The surface that the binder covered on its target, a DUF5082 domain-containing protein, was a long, mostly helical face: a hydrophobic strip lined with charged side chains, with a loop at one end. The binder, a 78-residue minibinder, laid two helices along it.

Target sequence: MSLSEMLHHLHMGIENKRAEFDEMISRLKTAKSNIRTEQDLAQSDIKEIKKPALDSSWKGERGTDFHRHRKDAYSVMHDVVNNEYEKYITEIDQKILHFELKKMELAVASNFAGRAQDVMEKGEDFAKDVKHLIERGWKAL

Starting binder: MPALLSARKLKRLRAIFREVITVIQLFAIRYASKDDDDTPEELEDMIIPLIKEMEERAKALMKEFEEEEEEEDEEEEE

The predicted pose of the binder on its target:
Amino acid sequence: MSLSEMLHHLHMGIENKRAEFDEMISRLKTAKSNIRTEQDLAQSDIKEIKKPALDSSWKGERGTDFHRHRKDAYSVMHDVVNNEYEKYITEIDQKILHFELKKMELAVASNFAGRAQDVMEKGEDFAKDVKHLIERGWKAL
Amino acid sequence: MPALLSARKLKRLRAIFREVITVIQLFAIRYASKDDDDTPEELEDMIIPLIKEMEERAKALMKEFEEEEEEEDEEEEE
């Protein structure tokens, strides 16, 4: 295998890893977007529990107790939609950050590949140095 | 880790909320249109377990989302 072919394979390895990380990030971003959409719809839906209004025709202990129960139901729904969804979204954001950082770490392998390309362009007298840089690129992956 | 599966579970959760909201709205309509009755405590006793069941179903669905995420992340337990 020529040094040119070896360097090409390193570039392909780097890009394959980048594509893998990009795919994970894309799936996570889609999941987050879908959760946000459902959150918006749920926030709108749970407000409907406040209808019908219980005005002055609902005087007394029974009316007060039913207002309390309806408010309690809203509070449970609101906590799930706002707090529990946000915990899940936070976990998705942490995973996105993880893969973004892994993508940035590919810069190490890319640096070795770029240096190998530069040295290879200087001529065949540097073949040993090119091969060494290519090996370091693979180790950085 | 299918984003579509997670959305389906959130849609099921929203459907559970809508079902509970409908029941509570029917209770409100009943109270508004009816004289006092002998079983108002029984009607209210139905609402409390309904709220608790809804909360438990919501937590169970959110836990399912977390479990599916962990499986697709190749089980990176600490």

All structures and effects described here came from computational prediction rather than measurement, and real binding may differ. Each trial made replacements in the incumbent, the best binder so far, and only an improvement was carried forward.

Trial 1 made Glu76Asp near the end of the second helix, where the glutamate had no steady contact with the target. Basically, the replacement pushed predicted binding nowhere. The aspartate found no partner either, so shortening this acid probably mattered little.

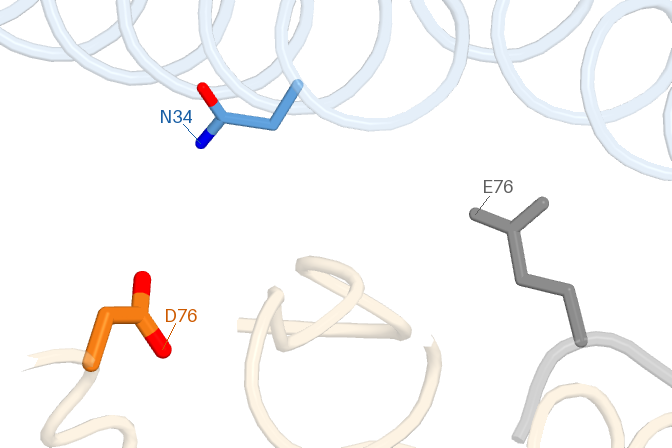
Glu76Asp near target Asn34, with the old binder laid onto the new pose, the old side chain gray, the new one orange and the target blue. Each close-up shows one of several predicted models, with close polar atoms joined by dashes; the text counts only contacts that most of the models share.

Trial 2 made Ala3Gln in the binder's opening loop, where alanine rested on target Thr30 and Ala31. For this variant, the computed strength of binding persisted. Glutamine only grazed target Arg27 and Ala31, apparently making little use of its length.

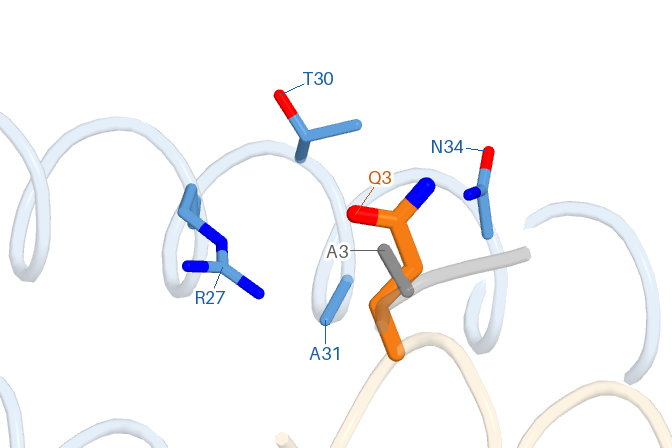
Ala3Gln with target Arg27, Thr30, Ala31 and Asn34.

Trial 3 made Ala32Asn/Glu69Ile. The alanine had brushed target Trp58, while the glutamate formed a salt bridge with target Lys95 but lay near the like-charged Glu91. The pair appeared to improve modelled binding, and the variant became the incumbent. Asn32 hydrogen-bonded to target Trp58 and the backbone of Ala53 and Asp55, and Ile69 still lay against Lys95. Anchoring the target loop and relieving repulsion could both have helped, but neither was tested alone.

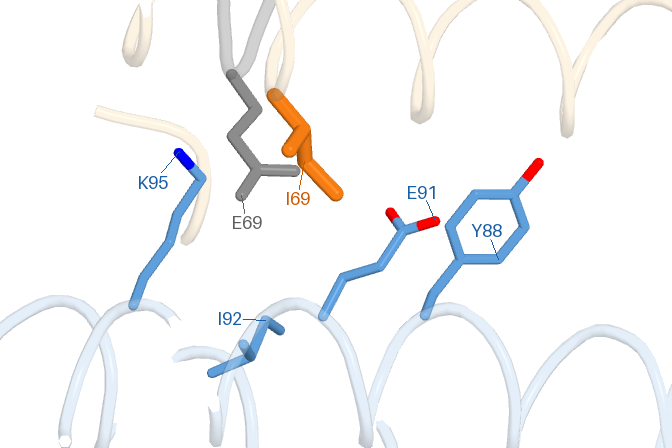
Glu69Ile with target Tyr88, Glu91, Ile92 and Lys95.

Trial 4 made Phe17Ile in the first helix, where the ring sat on target Met77, Val80 and Val81. Basically, this pushed predicted binding downward. Isoleucine reached only Met77, which suggested that a shorter, branched side chain could not span this hydrophobic patch.

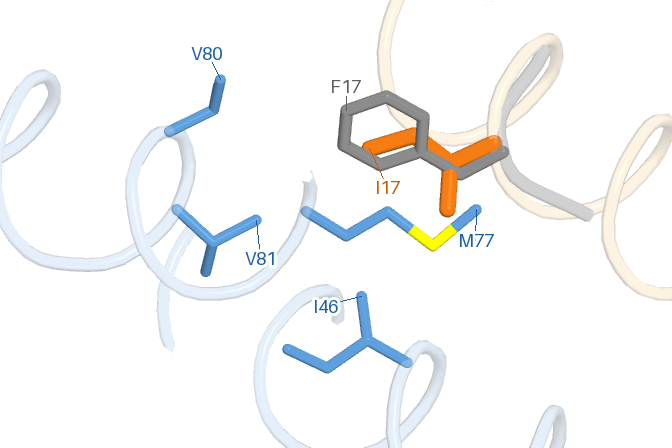
Phe17Ile with target Ile46, Met77, Val80 and Val81.

Trial 5 made Phe65Met in the second helix, where phenylalanine touched target Ile35 and Tyr88. For this variant, the expected strength of binding grew, and it became the incumbent. Methionine kept only the Tyr88 contact, while binder Lys11 gained a salt bridge to target Glu38. A flexible side chain may have let the helices settle better, though the local contacts did not explain the gain.

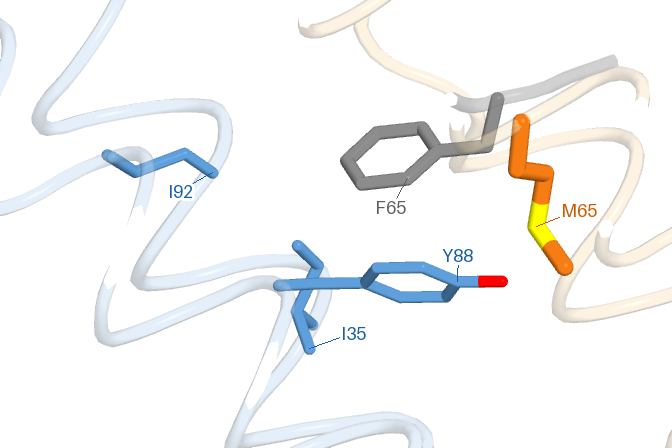
Phe65Met with target Ile35, Tyr88 and Ile92.

Trial 6 made Ile24Tyr/Leu43Lys. The isoleucine had nestled against target Ile49, Phe66 and Arg70, and the leucine against Arg62 and Phe66. The pair appeared to impair predicted binding. Tyr24 added contacts with target His69 and Ala73, but Lys43 held nothing steadily, and binder Val20, Ile48 and Ile51 each lost some packing. Crowding by the ring or loss of the leucine could have been responsible.

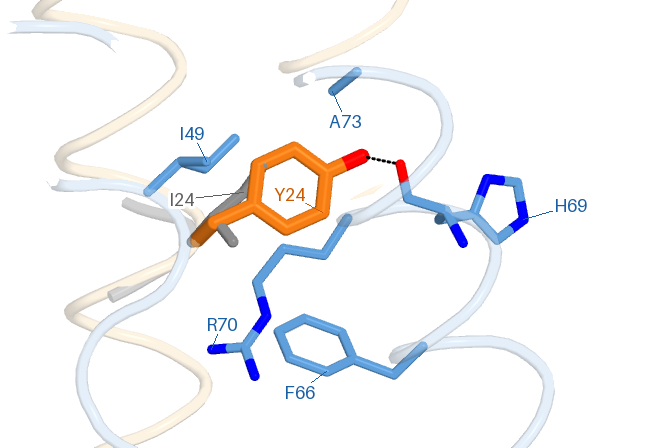
Ile24Tyr with target Ile49, Phe66, His69, Arg70 and Ala73.

Trial 7 made Phe17Tyr, adding a hydroxyl to the ring that lay on target Met77, Val80 and Val81. Basically, this pushed computed binding sharply downward. Tyrosine kept Met77 and Val81 but lost Val80. Burying a hydroxyl without a hydrogen-bond partner is costly, and that probably counted against it here.

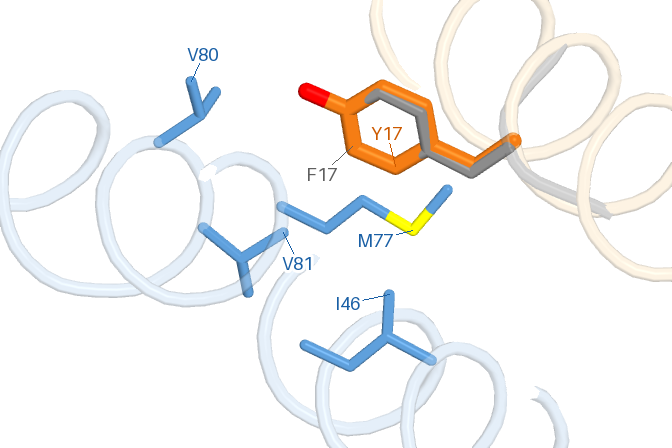
Phe17Tyr with target Ile46, Met77, Val80 and Val81.

Trial 8 made Tyr31Trp/Asp73Tyr. The tyrosine had leaned on target Arg62, and the aspartate had no lasting partner. For this variant, the predicted strength of binding persisted. Trp31 stayed on Arg62 and Tyr73 met target Lys95. Rings laid against such flexible, charged side chains perhaps buried little extra surface.

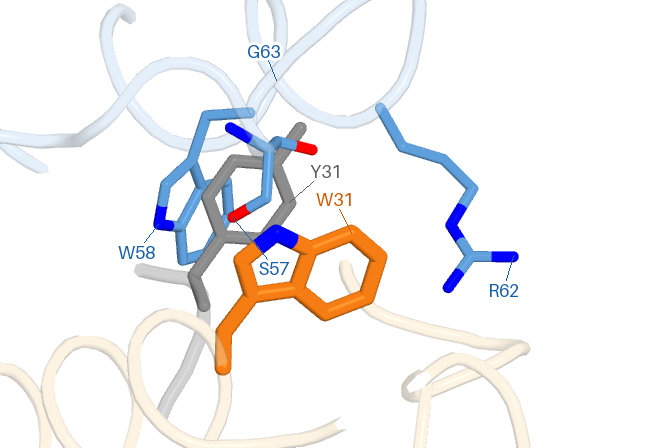
Tyr31Trp with target Ser57, Trp58, Arg62 and Gly63.

Trial 9 made Ile21Gly/Gln25Glu. The isoleucine had touched target Ile46, Glu48, Ile49 and Met77, and the glutamine had hydrogen-bonded to the backbone of target Glu48 and Lys51. The pair appeared to impair modelled binding severely. Gly21 scarcely reached Ile49, and Glu25 lay on target Pro52 without those hydrogen bonds. Glutamate cannot donate to backbone carbonyls as glutamine can, but this trial could not separate that loss from the missing packing.

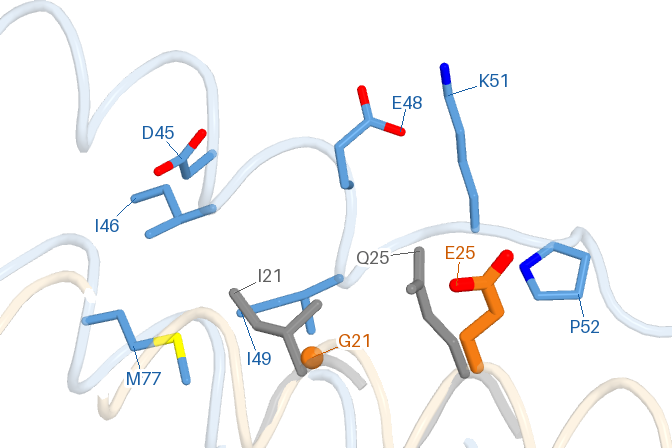
Ile21Gly/Gln25Glu with target Ile46, Glu48, Ile49, Lys51, Pro52 and Met77.

Trial 10 made Pro40Leu/Glu41Arg at the start of the second helix, where proline touched target Arg62 and glutamate had no stable contact. Basically, the pair left expected binding where it was. Leu40 also touched Arg62 and Arg41 stayed free, so both seemed to inherit the old roles.

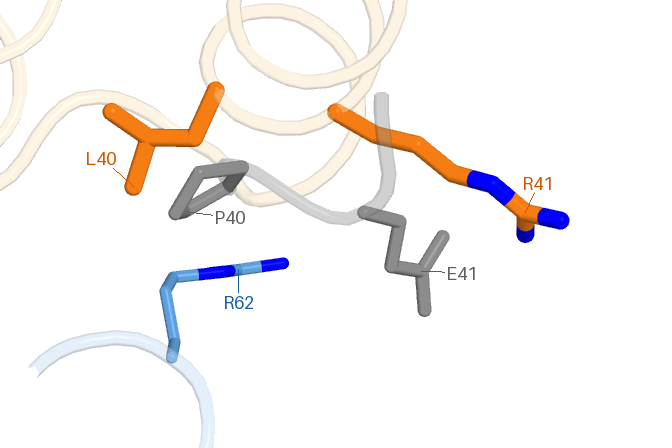
Pro40Leu/Glu41Arg near target Arg62, with the old binder laid onto the new pose.

Trial 11 made Leu10Phe/Ile51Asp. The leucine had sat among target Ile35, Glu38 and Tyr85, and the isoleucine on His69 and Ala73. For this variant, the predicted strength of binding shrank greatly. Phe10 kept those neighbours and added target Tyr88, while Asp51 traded its packing for a hydrogen bond to His69. A partly buried charge was a plausible cause, although the bulkier ring could not be excluded.

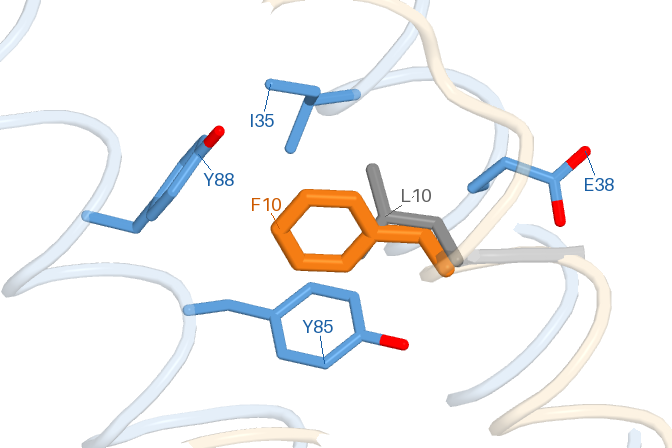
Leu10Phe with target Ile35, Glu38, Tyr85 and Tyr88.

Trial 12 made Phe17Ile/Glu41Asp, replacing the ring on target Met77, Val80 and Val81 along with an unengaged glutamate. The pair appeared to impair computed binding greatly. Ile17 again lost both valines, and a new salt bridge from Asp41 to target Arg62 evidently did not compensate. The contacts left unclear why the drop exceeded that for Phe17Ile alone.

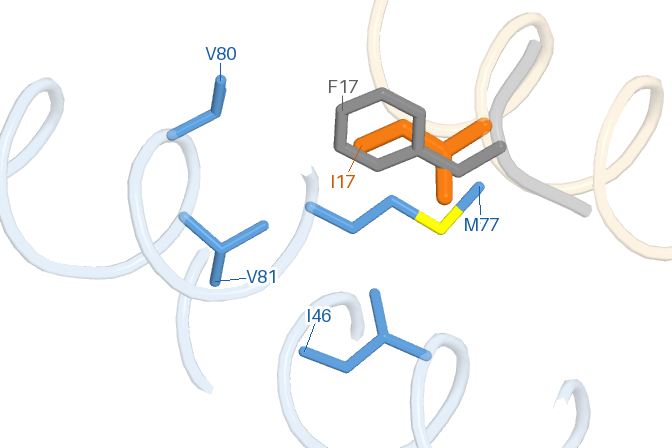
Phe17Ile with target Ile46, Met77, Val80 and Val81.

Trial 13 made Ile21Gly by itself, removing the side chain that met target Ile46, Glu48, Ile49 and Met77. Basically, this pushed predicted binding nowhere. Glycine only skimmed Ile49 and Met77, but binder Phe17 now reached Ile46, perhaps covering part of the gap. The loss in trial 9 therefore probably came from Gln25Glu, alone or in combination with the glycine.

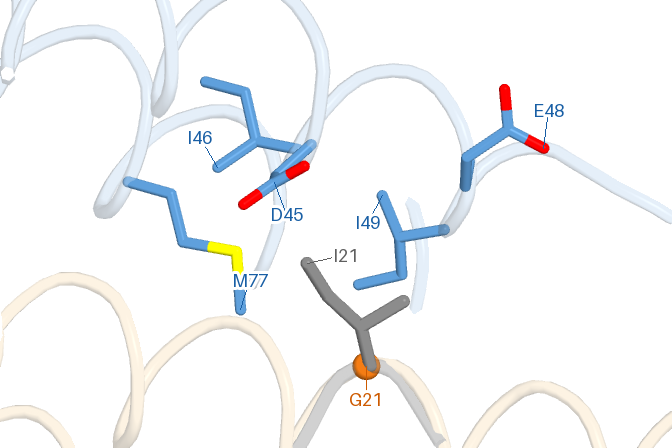
Ile21Gly with target Asp45, Ile46, Glu48, Ile49 and Met77.

Trial 14 made Tyr31Leu/Glu70Phe. The tyrosine had rested on target Arg62, and the glutamate had lain near the negative charge of target Glu91. For this variant, the modelled strength of binding grew, and it became the incumbent. Leu31 tucked against target Leu54, Trp58 and Phe66, with a backbone hydrogen bond to Trp58, while Phe70 covered target Tyr88 and Glu91. Better hydrophobic burial, reduced repulsion or both could have explained the gain.

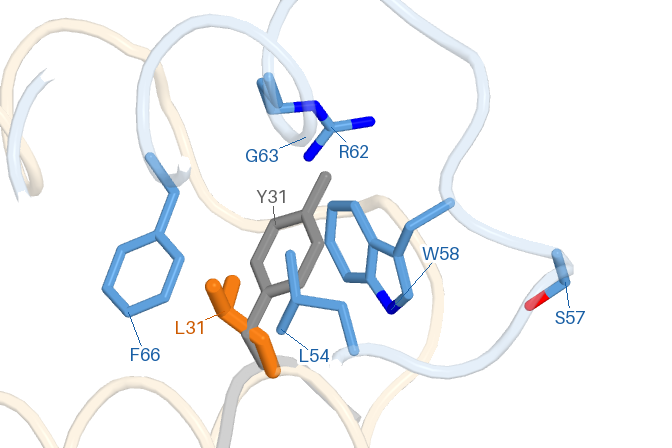
Tyr31Leu with target Leu54, Trp58, Arg62 and Phe66.

Trial 15 made Ala3Ile, at a loop position that by then had no steady hold on the target. The replacement appeared to have no effect on predicted binding. Isoleucine also stayed clear of the surface, so its hydrophobic bulk presumably went unused.

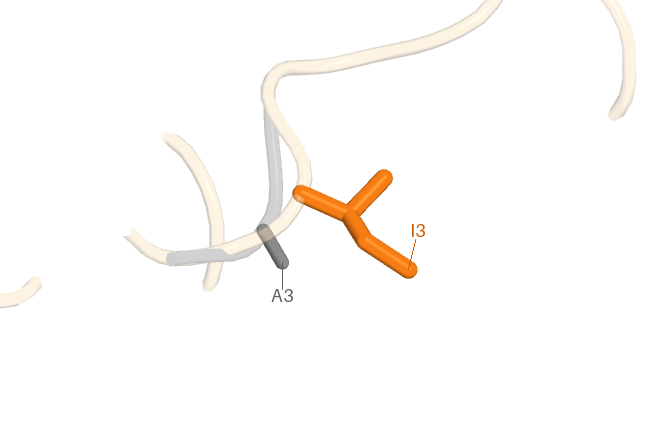
Ala3Ile, with no target residue close enough to be drawn.

Trial 16 made Met62Ala in the second helix, where methionine lay across target Val80 and Glu84. Basically, this pushed expected binding steeply downward. Alanine had only a backbone hydrogen bond to target Tyr88, and binder Lys11 lost its salt bridge to target Glu38. The long side chain had probably filled space that a methyl group could not.

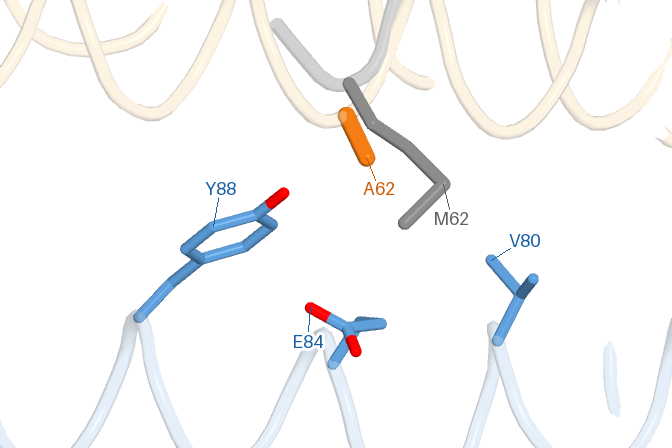
Met62Ala with target Val80, Glu84 and Tyr88.

The best design overall was the incumbent from trial 14, carrying Tyr31Leu/Ala32Asn/Phe65Met/Glu69Ile/Glu70Phe. It was predicted to bind far better than the starting binder, and its interface was modelled with confidence.

Final binder: MPALLSARKLKRLRAIFREVITVIQLFAIRLNSKDDDDTPEELEDMIIPLIKEMEERAKALMKEMEEEIFEEDEEEEE

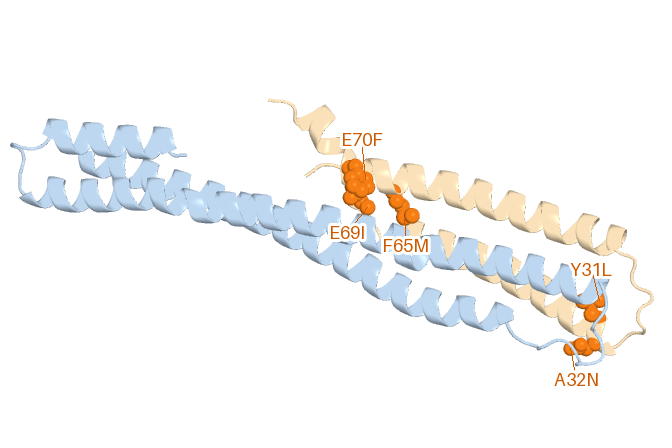
The whole final complex, with the target pale blue, the binder pale orange and the side chains that differ from the start as orange spheres.

The predictions favored a binder that covered the target's hydrophobic strip around Val80, with phenylalanine at binder position 17 and a long nonpolar side chain such as methionine at 62. At 65 they preferred methionine to phenylalanine. Evidence from paired replacements supported binder Gln25 and Asn32 as hydrogen-bonding amides beside the target loop, Leu31 against target Leu54, Trp58 and Phe66, and hydrophobic residues instead of acids at 69 and 70, near target Glu91. Binder Lys11, Arg14 and Arg18 supplied salt bridges to the target's Glu38 and Asp45 patch, though none was varied.

The predictions disfavored isoleucine or tyrosine at binder position 17 and truncation at 62. Less certainly, they also disfavored the charges tried at 25, 43 and 51 and the rings tried at 10 and 24. Replacements at 3 and 76, near the binder's ends, brought no predicted benefit.